How does an antibody grip a surface where positive and negative side chains crowd beside a small hydrophobic patch? That is the problem posed by this site on the 2Fe-2S ferredoxin-type domain of XylA, the electron transfer component of Pseudomonas putida xylene/toluene monooxygenase.

The target: PESTVSVRGQGFQFKVPRGQTILESALHQGIAFPHDCKVGSCGTCKYKLISGRVNELTSSAMGLSGDLYQSGYRLGCQCIPKEDLEIELDTVL

The starting antibody Fv: VH: QITLKESGPTLVKPTQTLTLTCTFSGFSLSTGPTEISWIRQPPGKALEWLASIDWVDKKYYNPSLKSRLTVTKDTSKNQVVLTMTNMDPVDTATYYCARRLTQYSVYWGQGTLVTVSS VL: DIQMTQSPSSLSTSVGDRVTITCRASQDIDDDLAWYQQKPGKAPKLLIYDATRLQSGVASRFSGSGSGTDFTFTISSLQPEDVATYFCQQDEKSIETFGQGTKLEIK

The predicted pose of the binder on its target:
């Protein structure tokens, strides 16, 4: 099932097809989602998960400090939405 | 040291409402992505998921039991409460609460056996 | 709803033997499948998540494979402490469904 990712405070949302990561889908749609390595090591694609469920392809803790992970940050390149999400980004899209 | 413990009555009569409390420590259900699930297991039978509640108070229910279930939380007490109405002898089971980490339950309470009989 | 069919329902084999247990989902669940071990009187313990990934602290003799609808759990060399019931679990579409379990015993 397709999921809608809504970006808090920006009035912006986009669809993520089943099985795709948040980052992959955003880039395919021409959305300037923050990224660098795309493999979970750099932390540039971090977002804060405000609500909803995701599956993580690898442990997001490899590219995030423990404090950030515990406060709800995840990596857009490593997360596949399992339902509609609300997220927060430091970068305005 | 994440722990969870189920509490409530161990004997309930048919038609009564069951109320179970999960008291937990070592994490908070008011911040960060985390959830508590209620799962039961009739003696000698498969596990059956009942309900979950997450850190933003979103609630998930087993569709076959949804009309009988209510899950709530009290984050100040580190508690989650399950209410199940119209109990029947077939509802006799061990009831567990568990912390759902990402999509799977990693930390489980010991469970509490609830017997439903006259 | 997604149904999980687990086989065999019971299995008796010898220490050192390779053990294989299967789960079949009624529809495609990608790799959203976990395997749990449950000993009598105890809560389940997560062994394998996302079909193939070993949970931290779990012995390397346990493994999982598969995707889509057909999944396999393997114990490469059975140990006496592995006597337990094993369950698969999926949570596609935000609904958690467990297999009926496989009781594993030693001859």
């Amino acid at each position: 099932p397709e999921s809608t990712v809504s970006v808090r405070g920006q009035g912006f949302q986009f669809k993520v097809p089943r099985g795709q990561t948040i980052l992959e889908s955003a880039l395919h749609q021409g959305i300037a989602f923050p990224h660098d390595c795309k493999v979970g090591s750099c932390g540039t694609c971090k977002y804060k998960l405000i609500s909803g469920r995701v599956n993580e392809l690898t442990s997001s803790a490899m590219g995030l400090s423990g404090d950030l992970y515990q406060s709800g940050y995840r990596l857009g390149c490593q997360c596949i939405p399992k339902e509609d999400l609300e997220i927060e980004l430091d970068t305005v899209l | 040291q994440i722990t969870l413990k189920e509490s409530g009555p161990t004997l309930v009569k048919p038609t009564q409402t069951l109320t179970l409390t999960c008291t937990f420590s070592g994490f908070s259900l008011s911040t960060g992505p985390t959830e508590i699930s209620w799962i039961r297991q009739p003696p000698g039978k498969a596990l059956e998921w009942l309900a979950s509640i997450d850190w933003v108070d979103k609630k998930y229910y087993n569709p076959s039991l949804k009309s009988r279930l209510t899950v709530t939380k009290d984050t100040s007490k580190n508690q989650v409460v399950l209410t199940m109405t119209n109990m029947d002898p077939v509802d006799t089971a061990t009831y567990y609460c568990a912390r759902r980490l990402t999509q799977y339950s990693v930390y489980w309470g010991q469970g509490t056996l609830v017997t439903v009989s006259s | 709803d997604i149904q999980m069919t687990q086989s065999p329902s019971s299995l008796s084999t010898s220490v050192g033997d390779r053990v294989t247990i299967t789960c079949r989902a009624s529809q495609d669940i990608d790799d959203d499948l976990a395997w749990y071990q449950q000993k009598p009187g105890k809560a389940p313990k997560l062994l394998i998540y996302d079909a193939t990934r070993l949970q931290s602290g779990v012995a390397s003799r346990f493994s999982g494979s598969g995707s889509g609808t057909d999944f396999t759990f393997t114990i490469s060399s059975l140990q006496p402490e592995d006597v337990a019931t094993y369950f698969c679990q999926q949570d596609e579409k935000s609904i958690e469904t467990f297999g009926q379990g496989t009781k594993l015993e030693i001859k």

Numbering runs sequentially along each chain, following no antibody scheme. All structures and binding effects here come from computation, not measurement.

At the start, heavy P33 and W55 cover the patch around target L49. Heavy E35 pairs with target R53 and heavy K58 with target E83, while light-chain acids meet target R18 and K82. Each mutant is built on and compared with the incumbent, the best design so far.

## Heavy T102S and Q103N

Heavy T102 grazes target E56 and Y69, and heavy Q103 hydrogen-bonds to target N55. Does T102S with Q103N count as stronger, weaker or unchanged?

Predicted binding is essentially unchanged, so the incumbent stays. The asparagine keeps the bond, adds one to the backbone of target V54 and rests against target K82, without evident net benefit.

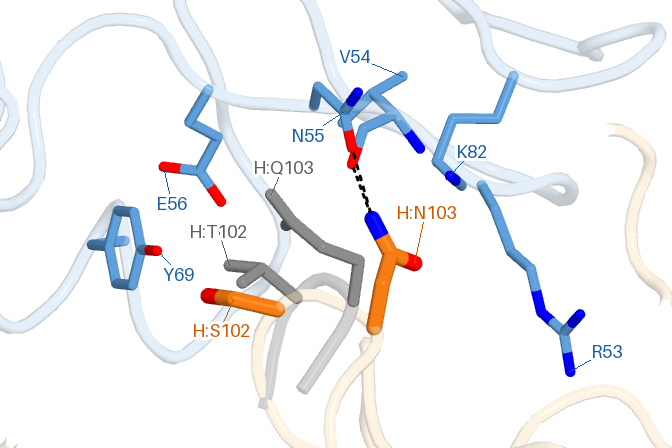
Heavy T102S and Q103N, with old side chains gray, new ones orange, and target residues including N55, Y69 and K82 blue. Dashes in these pictures mark polar contacts in a single prediction; only those that persist from model to model count as bonds in the text.

## Heavy Y60D

Heavy Y60 lies against target R53 and E83, hydrogen-bonding to the latter. Is Y60D a gain or a loss?

A large predicted loss, and it is dropped. The aspartate cannot be placed reliably, but repulsion from target E83 is a plausible cause.

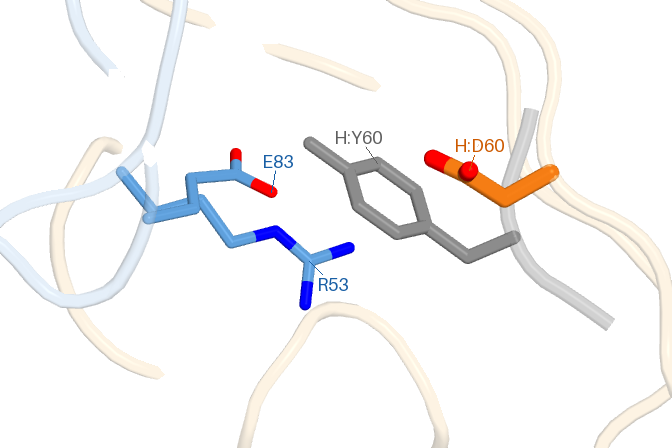
Heavy Y60D with target R53 and E83.

## Heavy Y104S

Heavy Y104, in CDR-H3, makes no lasting contact with the target. If we make Y104S, do we lose affinity?

No, predicted affinity rises slightly, and this mutant becomes the incumbent. The serine makes no lasting contact either. Neighbouring heavy Q103 moves its hydrogen bond from target N55 to the backbone of target E56, so the effect may come through loop shape.

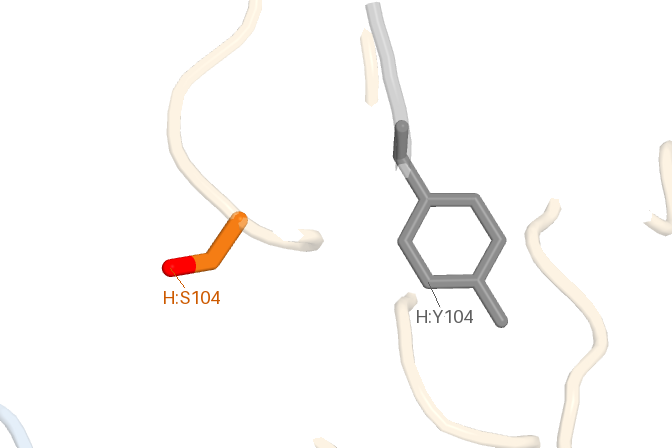
Heavy Y104S, with the old binder overlaid on the new pose and no target residue near enough to draw.

## Light E92Y and S94G

Light E92 forms a salt bridge with target R18, and light S94 hydrogen-bonds to target R53 and E83. Does E92Y with S94G outperform the incumbent?

No, it is predicted to underperform and is set aside. The tyrosine finds no stable partner, and the glycine only brushes target R53. Losing both sets of polar contacts may explain this, though neither substitution can be blamed alone.

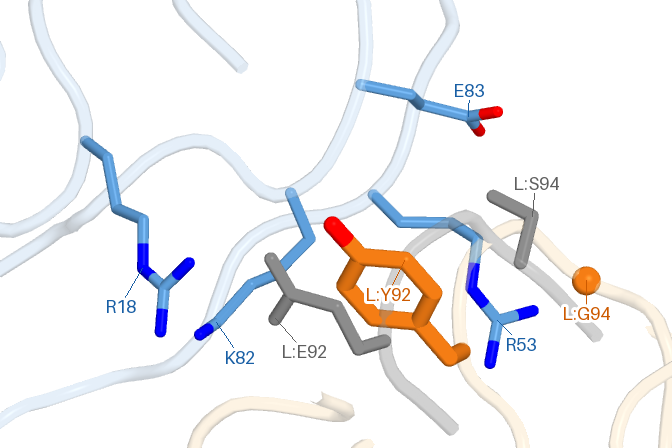
Light E92Y and S94G with target R18, R53, K82 and E83.

## Heavy T102S

Heavy T102 still skims target E56 and Y69. Does T102S alone give the target a stronger partner?

Yes, a slightly stronger one by prediction, and it is carried forward. The serine's contacts are equally faint, but heavy L101 now settles against target Y69. Removing the threonine's methyl group may let the loop adjust.

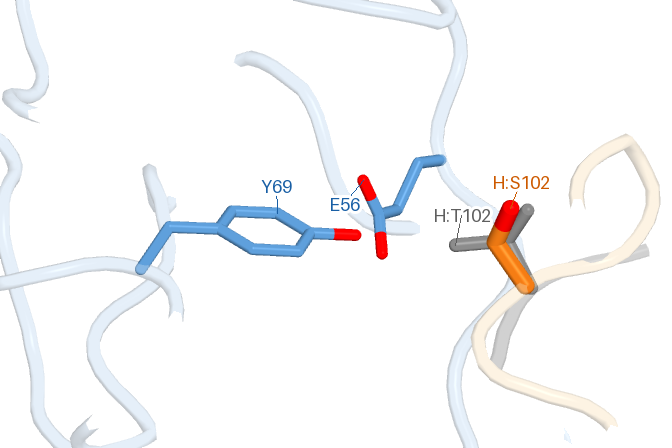
Heavy T102S with target E56 and Y69.

## Light D31N

Light D31, in CDR-L1, has no regular partner on the target. Where does D31N belong: stronger, weaker or no change?

No real change is predicted, and the incumbent stands. The asparagine also stays clear of the target, so this charge probably matters little.

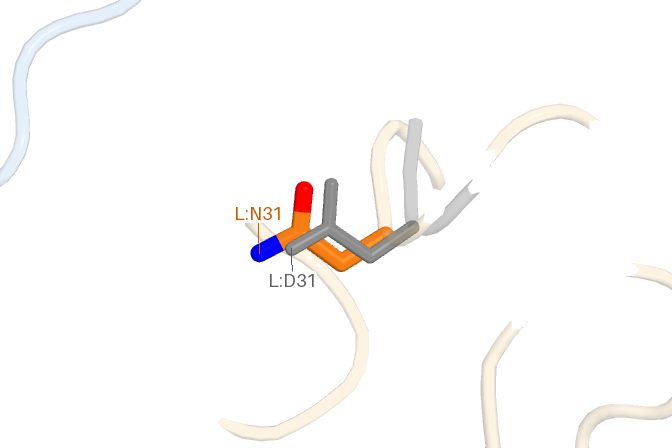
Light D31N, with no target residue close enough to show.

## Heavy Q103T and light D91E

Heavy Q103 rests on target N55 and bonds to the backbone of target E56, while light D91 has no consistent contact. Would heavy Q103T with light D91E be a gain or a loss?

A large loss in the model, so both are discarded. The glutamate gains salt bridges to target R53 and K82, but light D32 loses its bridge to that lysine. The threonine scarcely reaches target N55, and heavy L101 leaves target Y69. The new charge pairs seemingly cannot repay these losses, though each substitution's share is unknown.

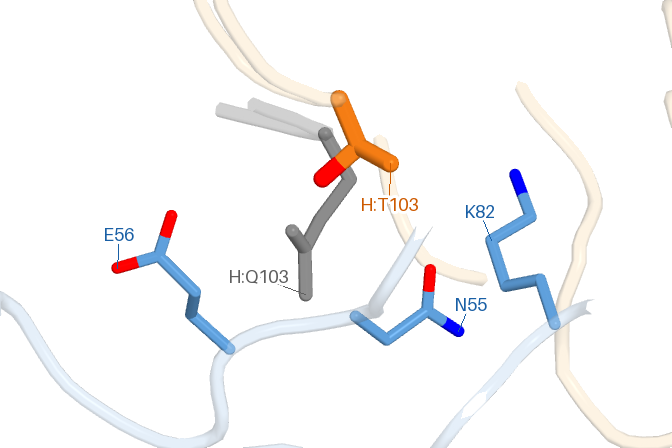
Heavy Q103T with target N55, E56 and K82.

## Heavy P33T and W55I

Heavy P33 nestles against target L49, G72 and R74, and heavy W55 covers target L49 and S51. Do P33T and W55I together cost affinity?

Yes, predicted affinity falls steeply, and the incumbent remains. Neither new residue can be located with confidence. The rigid proline and broad indole probably provide a fit that this branched pair cannot reproduce.

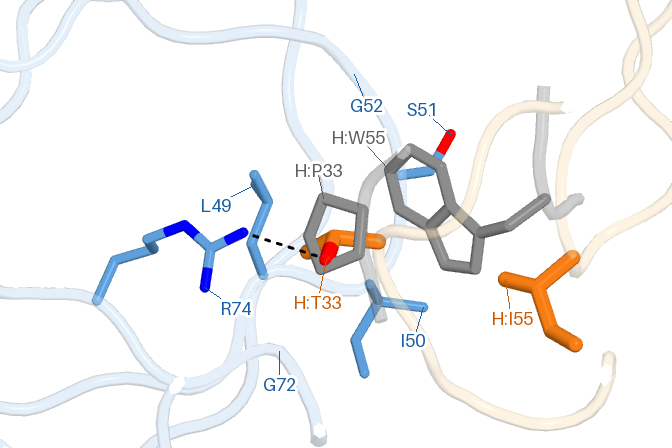
Heavy P33T and W55I with target residues including L49, S51, G72 and R74.

## Light E92Y

Light E92 now bridges to target R18 and K82. Is it fair to say that E92Y alone beats the incumbent?

No, computed performance is on par, and it is not kept. The tyrosine only grazes target P1, R18 and K82. Other light-chain acids nearby may cushion the loss of the bridges.

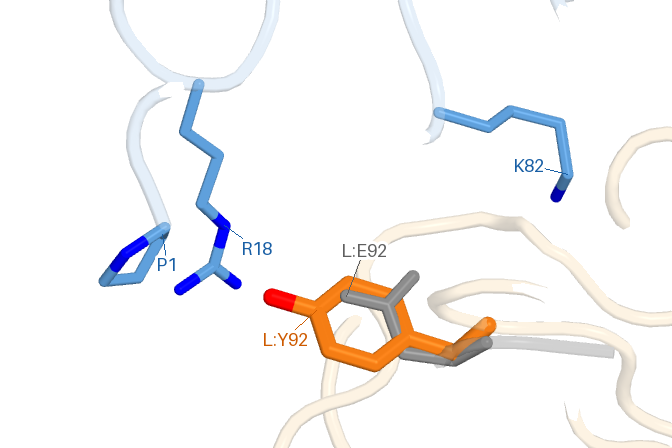
Light E92Y with target P1, R18 and K82.

## Heavy Q103N

Heavy Q103 spans target N55 and the backbone of target E56. Does Q103N make the antibody a stronger partner?

No, a weaker one is predicted, so glutamine stays. The asparagine hydrogen-bonds to target N55 but gives up the packing and the backbone bond, perhaps because it is one methylene shorter. In the first mutant, heavy T102S may have offset this cost.

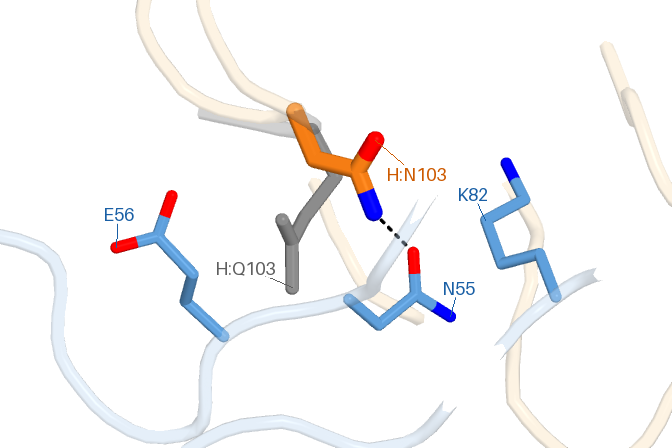
Heavy Q103N with target N55, E56 and K82.

## Heavy G32A and L101M

Heavy G32 skirts target Q70, S71 and G72, and heavy L101 leans on target Y69. Is G32A with L101M stronger, weaker or the same?

Far weaker, by prediction, and it is dropped. Neither residue has a dependable position, so contacts offer no explanation. Alanine might strain its loop, or methionine might fit less well.

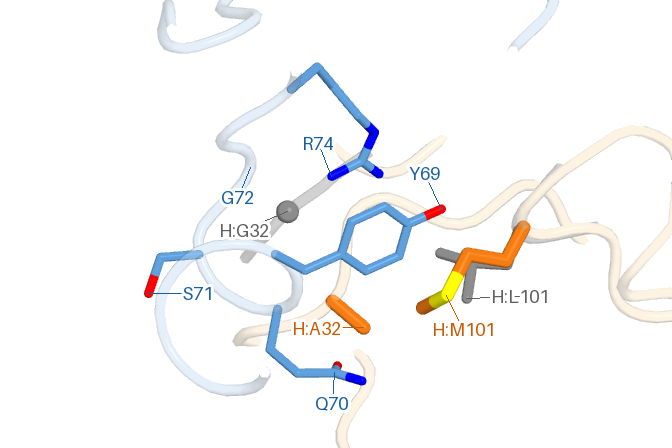
Heavy G32A and L101M with target Y69, Q70, S71, G72 and R74.

## Light S94G

Light S94 hydrogen-bonds to target R53. Is S94G by itself a gain or a loss?

Seemingly neither: the prediction is a wash, and serine stays. Glycine loses that bond, but the backbone of light D91 gains one to the same arginine, which may compensate.

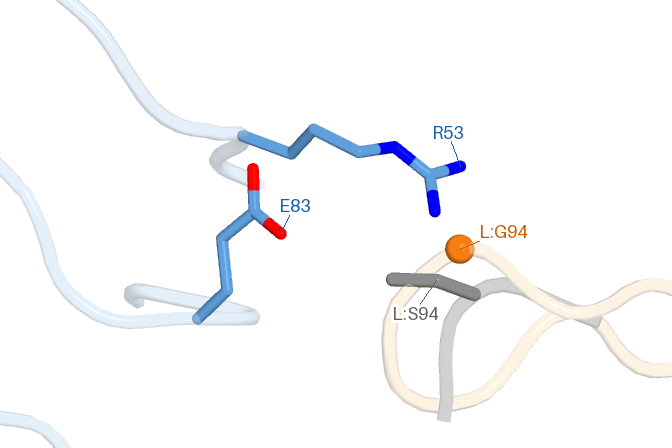
Light S94G with target R53 and E83.

## Heavy Y60R

Heavy Y60 presses on target R53 and bonds to target E83. If we make Y60R, does affinity drop?

No, modelled affinity holds about level, leaving the incumbent in place. The arginine sits near the like charge of target R53, and its contacts do not explain the tolerance. Compared with aspartate, it suggests that this position accepts positive charge more readily than negative.

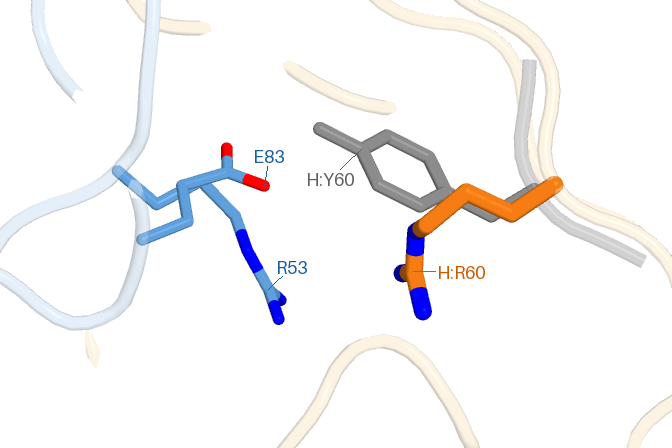
Heavy Y60R with target R53 and E83.

## Heavy Y60R and light S94G

Heavy Y60 and light S94 both contact target R53, and the tyrosine also bonds to target E83. Does combining heavy Y60R with light S94G outperform the incumbent?

Yes, it is predicted to bind better and becomes the incumbent. Heavy R60, though still near target R53, now forms a salt bridge with target E83, while light D91 forms one with target R53. Neither substitution helps alone, so the glycine may make room for these charges to pair.

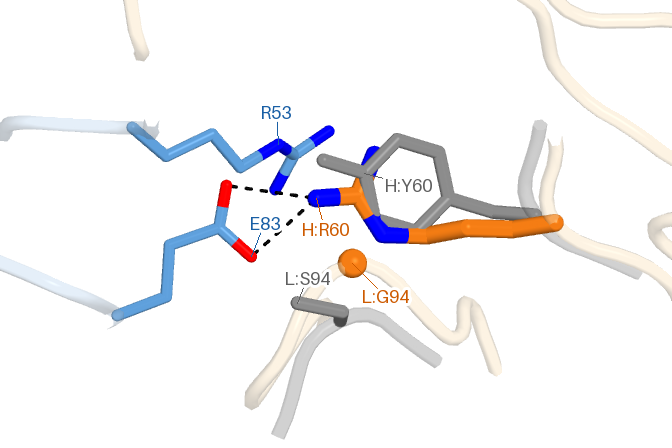
Heavy Y60R and light S94G with target R53 and E83.

## What does this target want from a binder?

The best design carries heavy Y60R, T102S and Y104S with light S94G. It is predicted to bind far better than the start, with moderate confidence in the modelled interface.

Its sequence: VH: QITLKESGPTLVKPTQTLTLTCTFSGFSLSTGPTEISWIRQPPGKALEWLASIDWVDKKRYNPSLKSRLTVTKDTSKNQVVLTMTNMDPVDTATYYCARRLSQSSVYWGQGTLVTVSS VL: DIQMTQSPSSLSTSVGDRVTITCRASQDIDDDLAWYQQKPGKAPKLLIYDATRLQSGVASRFSGSGSGTDFTFTISSLQPEDVATYFCQQDEKGIETFGQGTKLEIK

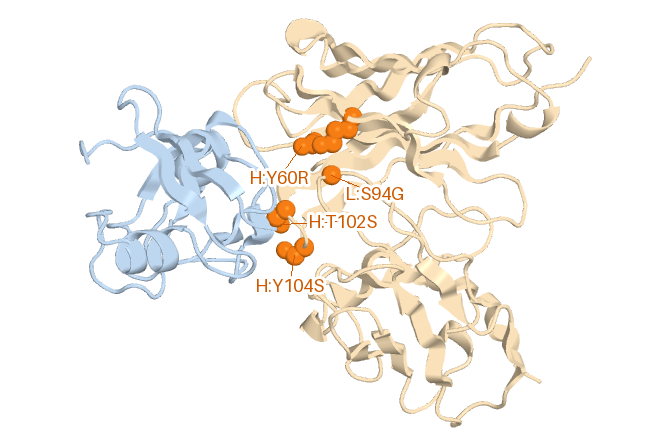
The whole final complex, with the target pale blue, the binder pale orange and side chains that differ from the start as orange spheres.

The predictions favor hydrophobic rings, heavy P33 and W55, over target L49, and leucine at heavy 101 against target Y69, although these positions are only ever changed in pairs. They favor glutamine's reach at heavy 103 toward target N55 and E56, with a slight preference for small serines on either side.

The charged face is best matched, in these models, by opposite charges: heavy E35 and light D91 at target R53, light D28 and E92 at target R18, light D32 at target K82, and heavy K58 and R60 at target E83. Of the combinations tried, arginine at heavy 60 helps only with glycine at light 94.

The predictions argue against aspartate at heavy 60, shortening heavy Q103, and removing the polar side chains of light 92 and 94 together. They also strongly disfavor the pairs heavy P33T with W55I, heavy G32A with L101M, and heavy Q103T with light D91E.